# Designing an antibody Fv against SpoIIAA-like from Alteromonadaceae

Target, SpoIIAA-like: MNSILASYKISLGTLNALTHDIAEVIADEGIEIDLDMVHEYHQCLKQHFTSPCSVLVNKKNTYTYTFDAQLTIGTSEQIKSLAIVTYNHATEITAKNLANFPRTKSWDTQFFTDRQSAIDWLIQRQSQAD

Starting Fv, with heavy (HC) and light (LC) chains each numbered sequentially: VH: EVQLQQSGPELVKPGASVKMSCKASGYNFTDYFMHWVKQKPGQGLEWIGYIDPENGRTKYNEKFKGKATLTSDKSSSTAYMELSSLTSEDSAVYYCARFTNEYYWGQGTLVTVSA VL: DIVMTQSPATLSVTPGDRVSLSCRASQSIISNLHWYRQKSHESPRLLIKYASTLESGIPSRFSGSGSGSDFTLSINSVEPEDVGVYYCQNNNFGPLTFGSGTKLEIK

Modelled complex:
């Protein structure tokens, strides 16, 4: 079952509430994510999710980032853990390269090829004290 | 304990402006949006907008663009709303509220627009 | 904007009655529905979030159900302190919208 509490349309795609502290983000096919879209995404998280929250990055679609969006996405102090779900080898390589890109904040990140396994991991991480 | 303490009632004339305040305590002010809600006497609730005190970003209900201006001051943990070009339709109680994690409402500020 | 429609407008009951308040959204909001109670001369207080999750400190006689576009707040044994107006709220990322309210009165 898809246990979605709410769904928010934002400029980069869709942000789903799986729980009040776990979000799923699905970017639109072919989009180039820019800095304004990253700010909107972080503000949607801040409006609707507890702090800290964790995010399932569901890479169903193919998309790109502007340079400043790459540096900024995921730097919100609200975000505890990322679970990245990929569905093919090329996307997995690209996602791992992005996760290794140096930033001001390191993510507590895990990669999955199965959405339910990612959700289960995020539930466990949210229940654990840091 | 979290508290949202709003400024006192205002009696103002049509065409004037009014600025009201909402002082937050008991939590880190910049971690949460401050929302504003209008309630006309004996009527329901209308969302006005929010401000992110961390960076000053705002979002407005389209109905209130040009009517309401939201600001905040990090150093005093205080959010502000200014209403301009007042008419009798602006007579209401105005609430500030936090709508994330646990929800808190201020006690309301009564604005009365009278000739 | 998603329109929230509440019924009935007024509900007069006897203490101890079980009551149900209805809220309908103009399109599906899945479970993104919150319930508030506002007592006379007070600010609103959150009772239920995400259709069915009871807020901390709210008595267990309150419960919420529904998903999609039809939602119900239930009070299984009304007490005199429950008098007030009950509002449902769509907690969207656009304009947040509230229902028109259901006034609960004691006979």
């Amino acid at each position: 079952m898809n246990s979605i509490l709410a769904s928010y349309k934002i400029s980069l795609g869709t942000l789903n509430a799986l729980t009040h502290d776990i979000a799923e983000v699905i970017a639109d096919e072919g989009i180039e994510i820019d800095l304004d879209m990253v700010h909107e995404y972080h503000q949607c998280l801040k409006q609707h999710f507890t702090s800290p929250c964790s995010v399932l990055v569901n890479k169903k679609n193919t998309y790109t980032y502007t340079f400043d969006a790459q540096l900024t996405i995921g730097t919100s102090e609200q975000i505890k853990s990322l679970a990245i779900v990929t569905y093919n080898h090329a996307t997995e390589i690209t996602a791992k390269n992005l996760a290794n890109f140096p930033r001001t904040k390191s993510w507590d990140t895990q990669f999955f090829t199965d959405r339910q396994s990612a959700i289960d991991w995020l539930i466990q991480r949210q229940s654990q004290a840091d | 304990e979290v508290q949202l303490q709003q400024s006192g009632p205002e009696l103002v004339k049509p065409g004037a402006s009014v600025k009201m305040s909402c002082k937050a305590s008991g939590y880190n002010f910049t971690d949460y949006f401050m929302h504003w809600v209008k309630q006309k006497p004996g009527q329901g609730l209308e969302w006005i907008g929010y401000i992110d005190p961390e960076n000053g970003r705002t979002k407005y209900n389209e109905k209130f663009k040009g009517k309401a201006t939201l600001t905040s001051d990090k150093s005093s943990s205080t959010a502000y709303m200014e209403l301009s070009s007042l008419t009798s339709e602006d007579s209401a109680v105005y609430y500030c509220a936090r709508f994330t994690n646990e929800y808190y409402w201020g006690q309301g500020t009564l604005v009365t627009v009278s000739a | 904007d998603i329109v929230m429609t509440q019924s009935p407008a007024t509900l007069s009951v006897t203490p101890g009655d079980r009551v149900s308040l209805s809220c309908r959204a103009s399109q599906s909001i899945i479970s993104n529905l919150h319930w508030y109670r506002q007592k006379s001369h007070e600010s609103p207080r959150l009772l239920i979030k995400y259709a069915s999750t009871l807020e901390s400190g709210i008595p267990s006689r309150f419960s919420g159900s529904g998903s999609g576009s039809d939602f119900t707040l239930s009070i299984n044994s009304v007490e005199p302190e429950d008098v007030g107006v009950y509002y449902c709220q769509n907690n969207n990322f656009g304009p947040l919208t509230f229902g028109s309210g259901t006034k609960l009165e004691i006979k």

All structures and binding effects here are computed predictions, not experimental measurements.

## Step 1: HC F33G, LC Y50F

Predicted affinity is far lower than for the parent, the best design so far. HC F33 originally lies against target Q43, K46 and Q47, and LC Y50 against target L5 and A6. The variant cannot be placed reliably. Losing a whole ring to glycine probably costs more than losing a hydroxyl, but neither is tested alone.

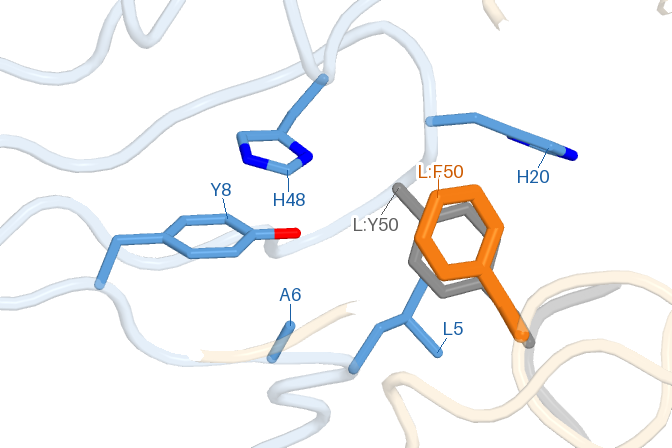
LC Y50F on the parent's pose (old side chain gray, new orange), with target L5, A6 and Y8 in blue. The close-ups each come from a single predicted structure, whose polar contacts are dashed; the text counts only contacts that most of the models share.

## Step 2: HC R57H, LC N32I

This pair is much less likely to bind, by the model, and yields no dependable complex. In the parent, HC R57 only grazes target H39 and Q43, while LC N32 rests on target Y8. A branched isoleucine may crowd that spot.

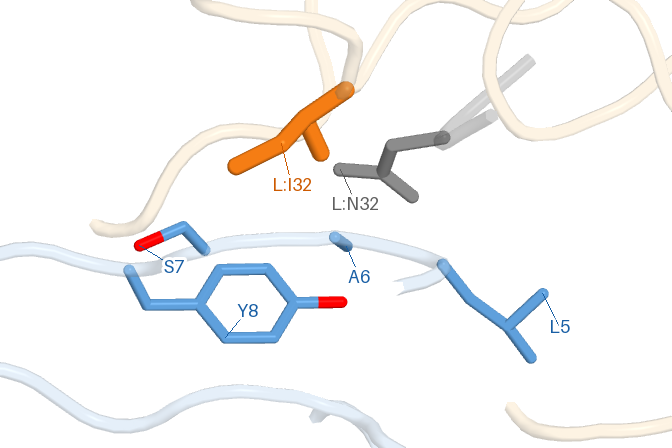
LC N32I beside target L5, A6, S7 and Y8.

## Step 3: HC N101W, LC N91D

The modelled interaction gets stronger, and this becomes the parent. HC N101 meets only target T50, whereas tryptophan also reaches target L5 and H20. LC 91 stays in marginal contact with target Y8 and H48, now brushing Q47 too. The broad indole is the likelier contributor, though the mutations arrive together.

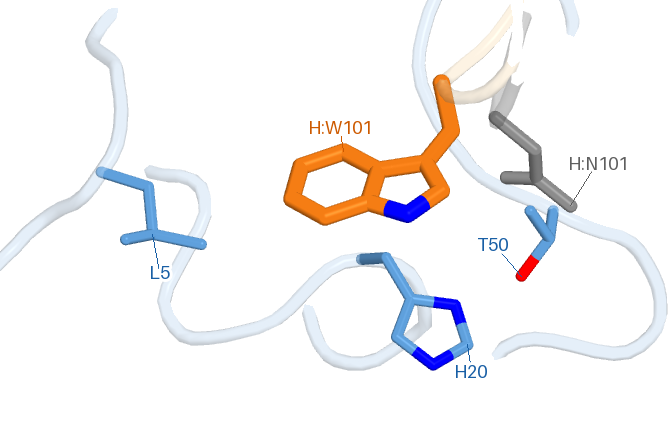
HC N101W with target L5, H20 and T50, the old binder overlaid on the new pose.

## Step 4: HC Y32R, LC N32M

The variant is predicted to bind far more weakly, and its placement is uncertain. The parent's HC Y32 covers target T50 and hydrogen-bonds to the S51 backbone. LC N32 sits against target Y8 and bonds to the S7 backbone. Long, flexible replacements may fit these close contacts poorly.

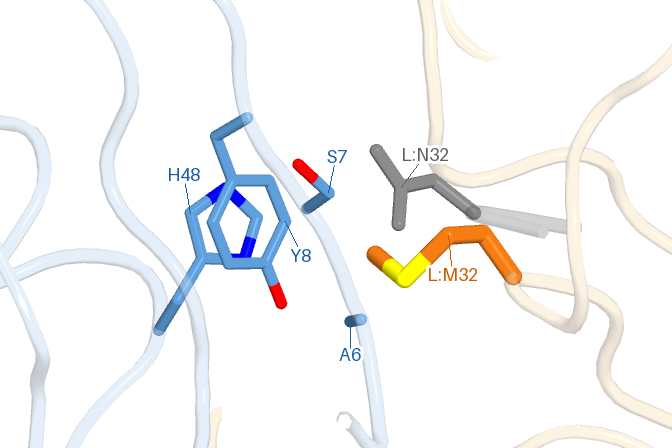
LC N32M near target A6, S7, Y8 and H48.

## Step 5: HC D31S, D52S, E54R, R57K

Predicted affinity drops steeply, leaving no trustworthy pose. In the parent, HC D31 contacts target S51 and HC D52 forms a salt bridge with target K46, while HC E54 and R57 are peripheral. Removing three acids and adding an arginine plausibly makes this surface inhospitable to the target lysine.

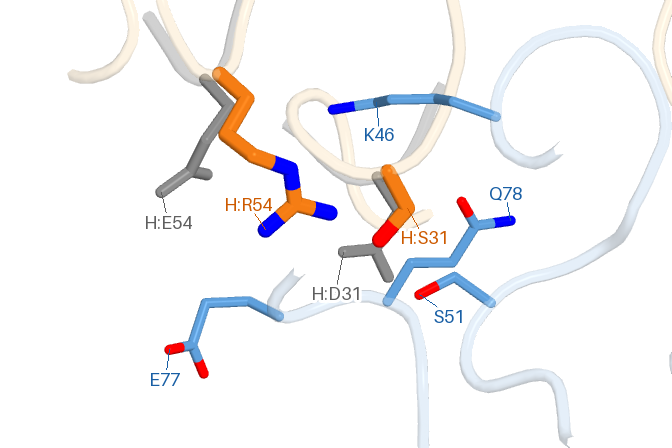
HC E54R and D31S on the parent's pose, with target K46, S51, E77 and Q78.

## Step 6: HC Y32L, R57H

By the model, binding becomes much less likely, with no settled arrangement. Leucine lacks the ring and hydroxyl that HC Y32 offers target T50 and S51. That may matter more than altering the loosely engaged HC R57, although R57H also appears in step 2's loss.

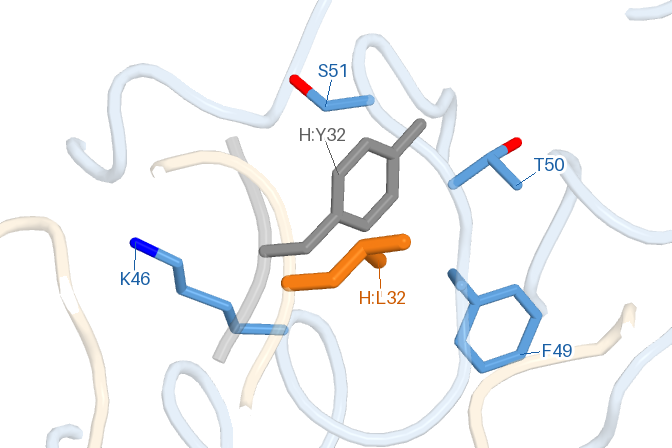
HC Y32L beside target K46, F49, T50 and S51.

## Step 7: HC F33W, Y50L, D52W, LC D91S

The modelled interaction gets far weaker, and the geometry is unresolved. HC D52W removes the charge that pairs with target K46, and two tryptophans may overfill the space along target Q43, K46 and Q47. HC Y50 and LC D91 make only glancing contacts beforehand.

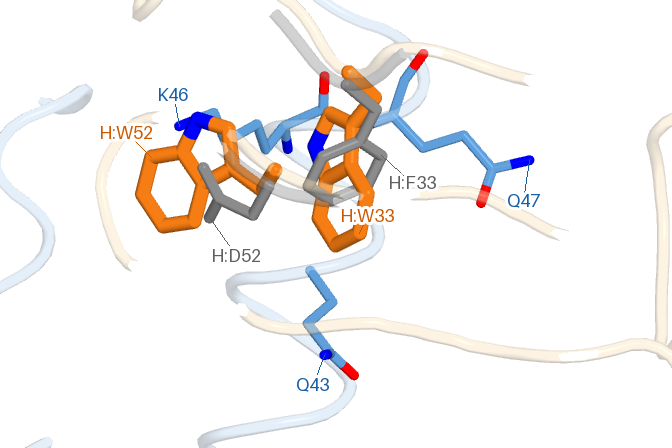
HC F33W and D52W on the parent's pose, with target Q43, K46 and Q47.

## Step 8: HC D31A, F33Y

Predicted affinity is essentially unchanged, so the parent stays. Alanine loosens the contact with target S51. Tyrosine keeps target K46 and Q47 but gives up Q43, suggesting that a similar ring is tolerated against this helix.

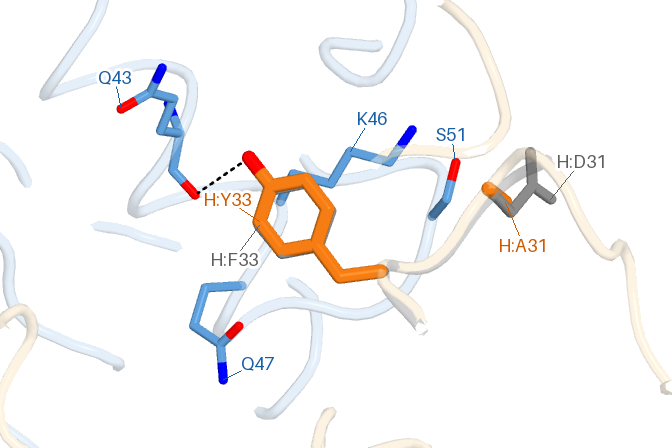
HC F33Y and D31A with target Q43, K46, Q47 and S51.

## Step 9: HC Y32D, F33L

These mutations lower predicted affinity. Aspartate loses the tyrosine's hold on target T50 and S51, while leucine retains target K46 and Q47 but not Q43. HC T100 also loses its bond to the target Q47 backbone. Gains elsewhere, including a hydrogen bond from LC D91 to target H48, apparently fail to compensate.

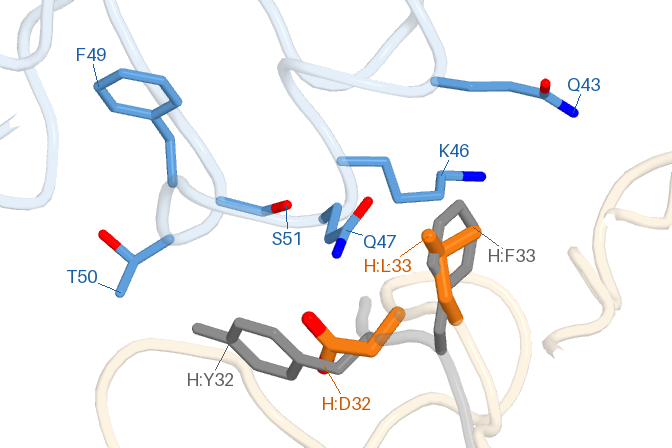
HC F33L and Y32D with target Q43, K46, Q47, T50 and S51.

## Step 10: HC Y32L, LC I30R, Y50R, N92D

Much weaker binding is predicted. LC R30 adds a hydrogen bond to target S7 and reaches K9, LC R50 keeps target A6, and LC D92 remains peripheral. The clearest loss is at HC 32, which releases target T50 and S51, again suggesting that the tyrosine matters.

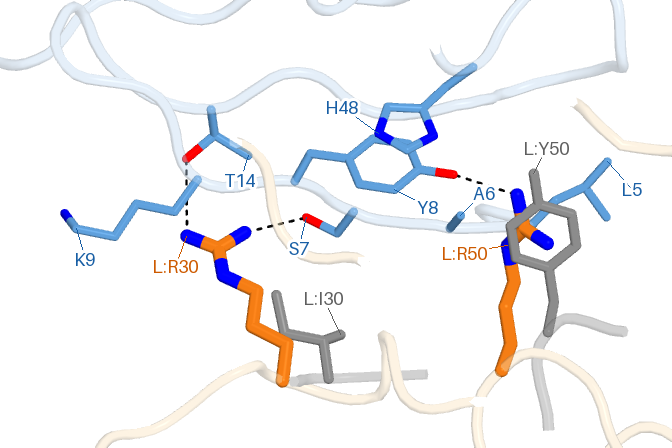
LC Y50R and I30R along target L5 through K9.

## Step 11: HC R57Y, LC N92Q

This variant is predicted to bind more tightly, and both mutations carry forward. Where HC R57 only skims the helix, tyrosine settles against target Q43, perhaps because a rigid ring offers a better packing surface. LC Q92, like the asparagine, hardly engages target S7, Y8 and K9.

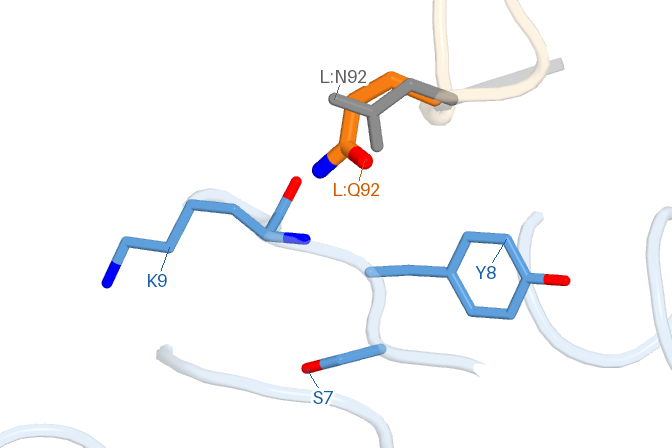
LC N92Q near target S7, Y8 and K9.

## Step 12: HC T100N, LC I30N, N32P, T53I

Predicted affinity is higher, making this the parent. HC T100 bonds to the target backbone only at Q47. Asparagine, whose amide both donates and accepts hydrogen bonds, reaches that backbone at K46, Q47, F49 and T50.

LC N30 adds a backbone-to-backbone bond with target S7. LC P32 gives up the asparagine's bond to target S7 but lies against A6 as well as Y8, and LC I53 just reaches target L5. The added backbone bonding probably helps, but no mutation is isolated.

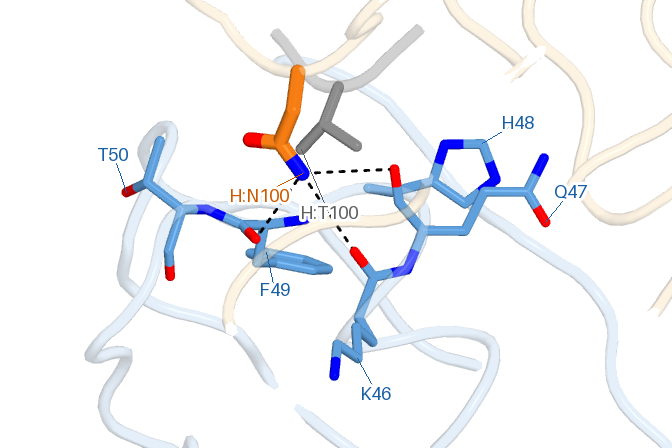
HC T100N with target K46 through T50.

## Step 13: HC D52Y, LC S31A

The modelled interaction weakens sharply. Tyrosine still touches target K46, but the salt bridge disappears, along with HC T30's hydrogen bond to that lysine. LC 31 is marginal before and after. The inference is that packing cannot replace charge at HC 52.

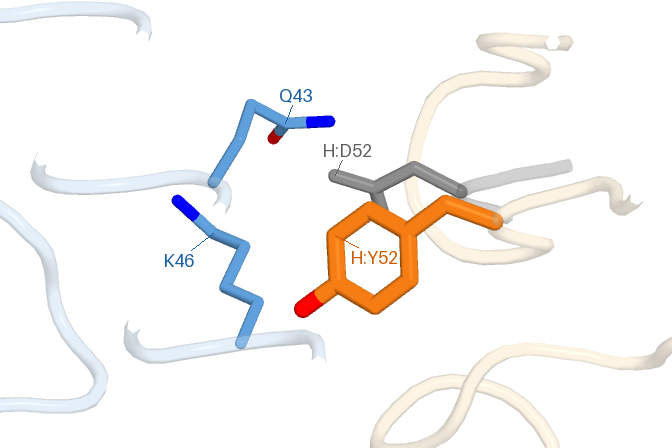
HC D52Y beside target Q43 and K46.

## Step 14: HC W101F, LC Q92L

The pair is predicted to bind more weakly. Phenylalanine keeps target H20 but loses T50, suggesting that the smaller ring cannot span both. LC L92 preserves the bond to target Q47, which uses the binder's backbone, although neighbouring LC F93 loses its bond to target H48.

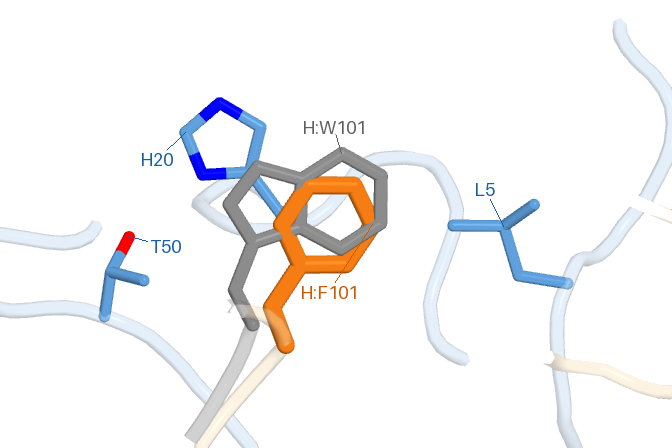
HC W101F with target L5, H20 and T50.

## Step 15: HC N100D, LC Y50P

Binding is far less likely, by the model. Aspartate loses HC N100's hydrogen bonds to the target backbone, probably because a carboxylate cannot donate to carbonyls. LC P50 largely lets go of target L5, and LC N30's backbone bond to target S7 also disappears.

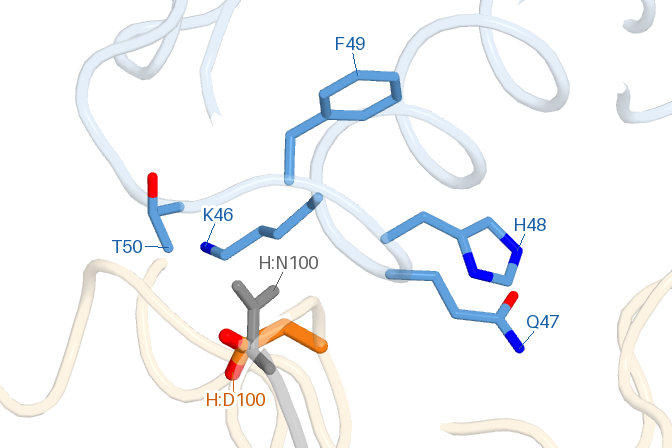
HC N100D with target K46 through T50.

## Step 16: HC N55A, LC D91H, Q92S, F93Y

Predicted affinity falls. LC H91 gains a hydrogen bond to target Q47 and contact with H48, but LC Y93 loses the phenylalanine's packing and backbone bond with that histidine. HC N100 also loses its bond to target K46. LC S92 keeps its backbone bond, and HC 55 stays off the target. The exchange around target H48 may be unfavorable.

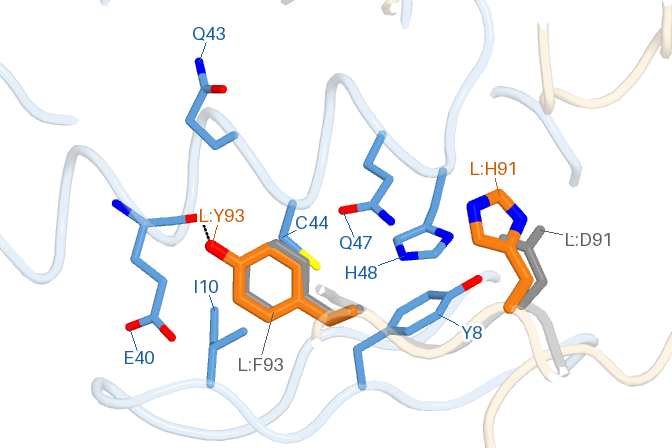
LC F93Y and D91H with target Y8, I10, E40, C44, Q47 and H48.

## Step 17: HC D31E, LC P32E

The modelled interaction becomes much weaker. HC E31 keeps target S51, and LC E32 keeps target A6 and Y8, even bonding to the S7 backbone. These local contacts do not explain the result. Elsewhere, HC N100 and W101 stop packing against target T50 and LC N30 loses its bond to target S7, so the longer side chains may shift the Fv.

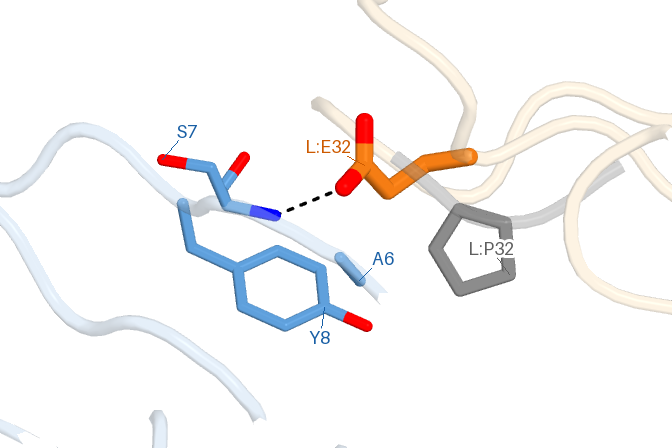
LC P32E beside target A6, S7 and Y8.

## The final design and what the target wants

The best design comes from step 12 and is predicted to bind far more tightly than the start. It carries HC R57Y, T100N and N101W, plus LC I30N, N32P, T53I, N91D and N92Q.

Final Fv: VH: EVQLQQSGPELVKPGASVKMSCKASGYNFTDYFMHWVKQKPGQGLEWIGYIDPENGYTKYNEKFKGKATLTSDKSSSTAYMELSSLTSEDSAVYYCARFNWEYYWGQGTLVTVSA VL: DIVMTQSPATLSVTPGDRVSLSCRASQSINSPLHWYRQKSHESPRLLIKYASILESGIPSRFSGSGSGSDFTLSINSVEPEDVGVYYCQNDQFGPLTFGSGTKLEIK

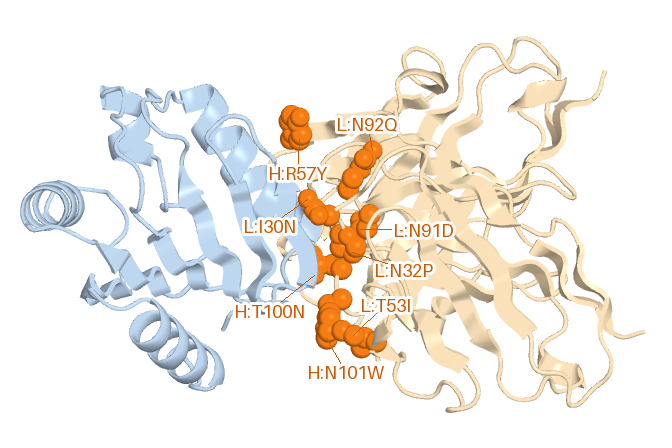
The final complex, with the target pale blue, the binder pale orange and mutated side chains as orange spheres.

Along the target helix bearing Q43, K46 and Q47, the predictions favor an acid at HC 52 and aromatic rings at HC 33 and 57. For the target loop that follows, they favor tyrosine at HC 32, a neutral amide at HC 100 to bond with the backbone, and tryptophan at HC 101 to span target H20 and T50.

On the target strand from L5 to Y8, the favored combination is LC N30, a compact LC P32 and an aromatic LC Y50. LC F93 bridges strand and helix, while LC 92 contributes through its backbone.

The predictions argue against removing the charge at HC 52, adding one at HC 100, shrinking or removing the rings at HC 32, 33 and 101, and putting larger side chains at LC 32. Because every step combines mutations, these preferences remain inferences.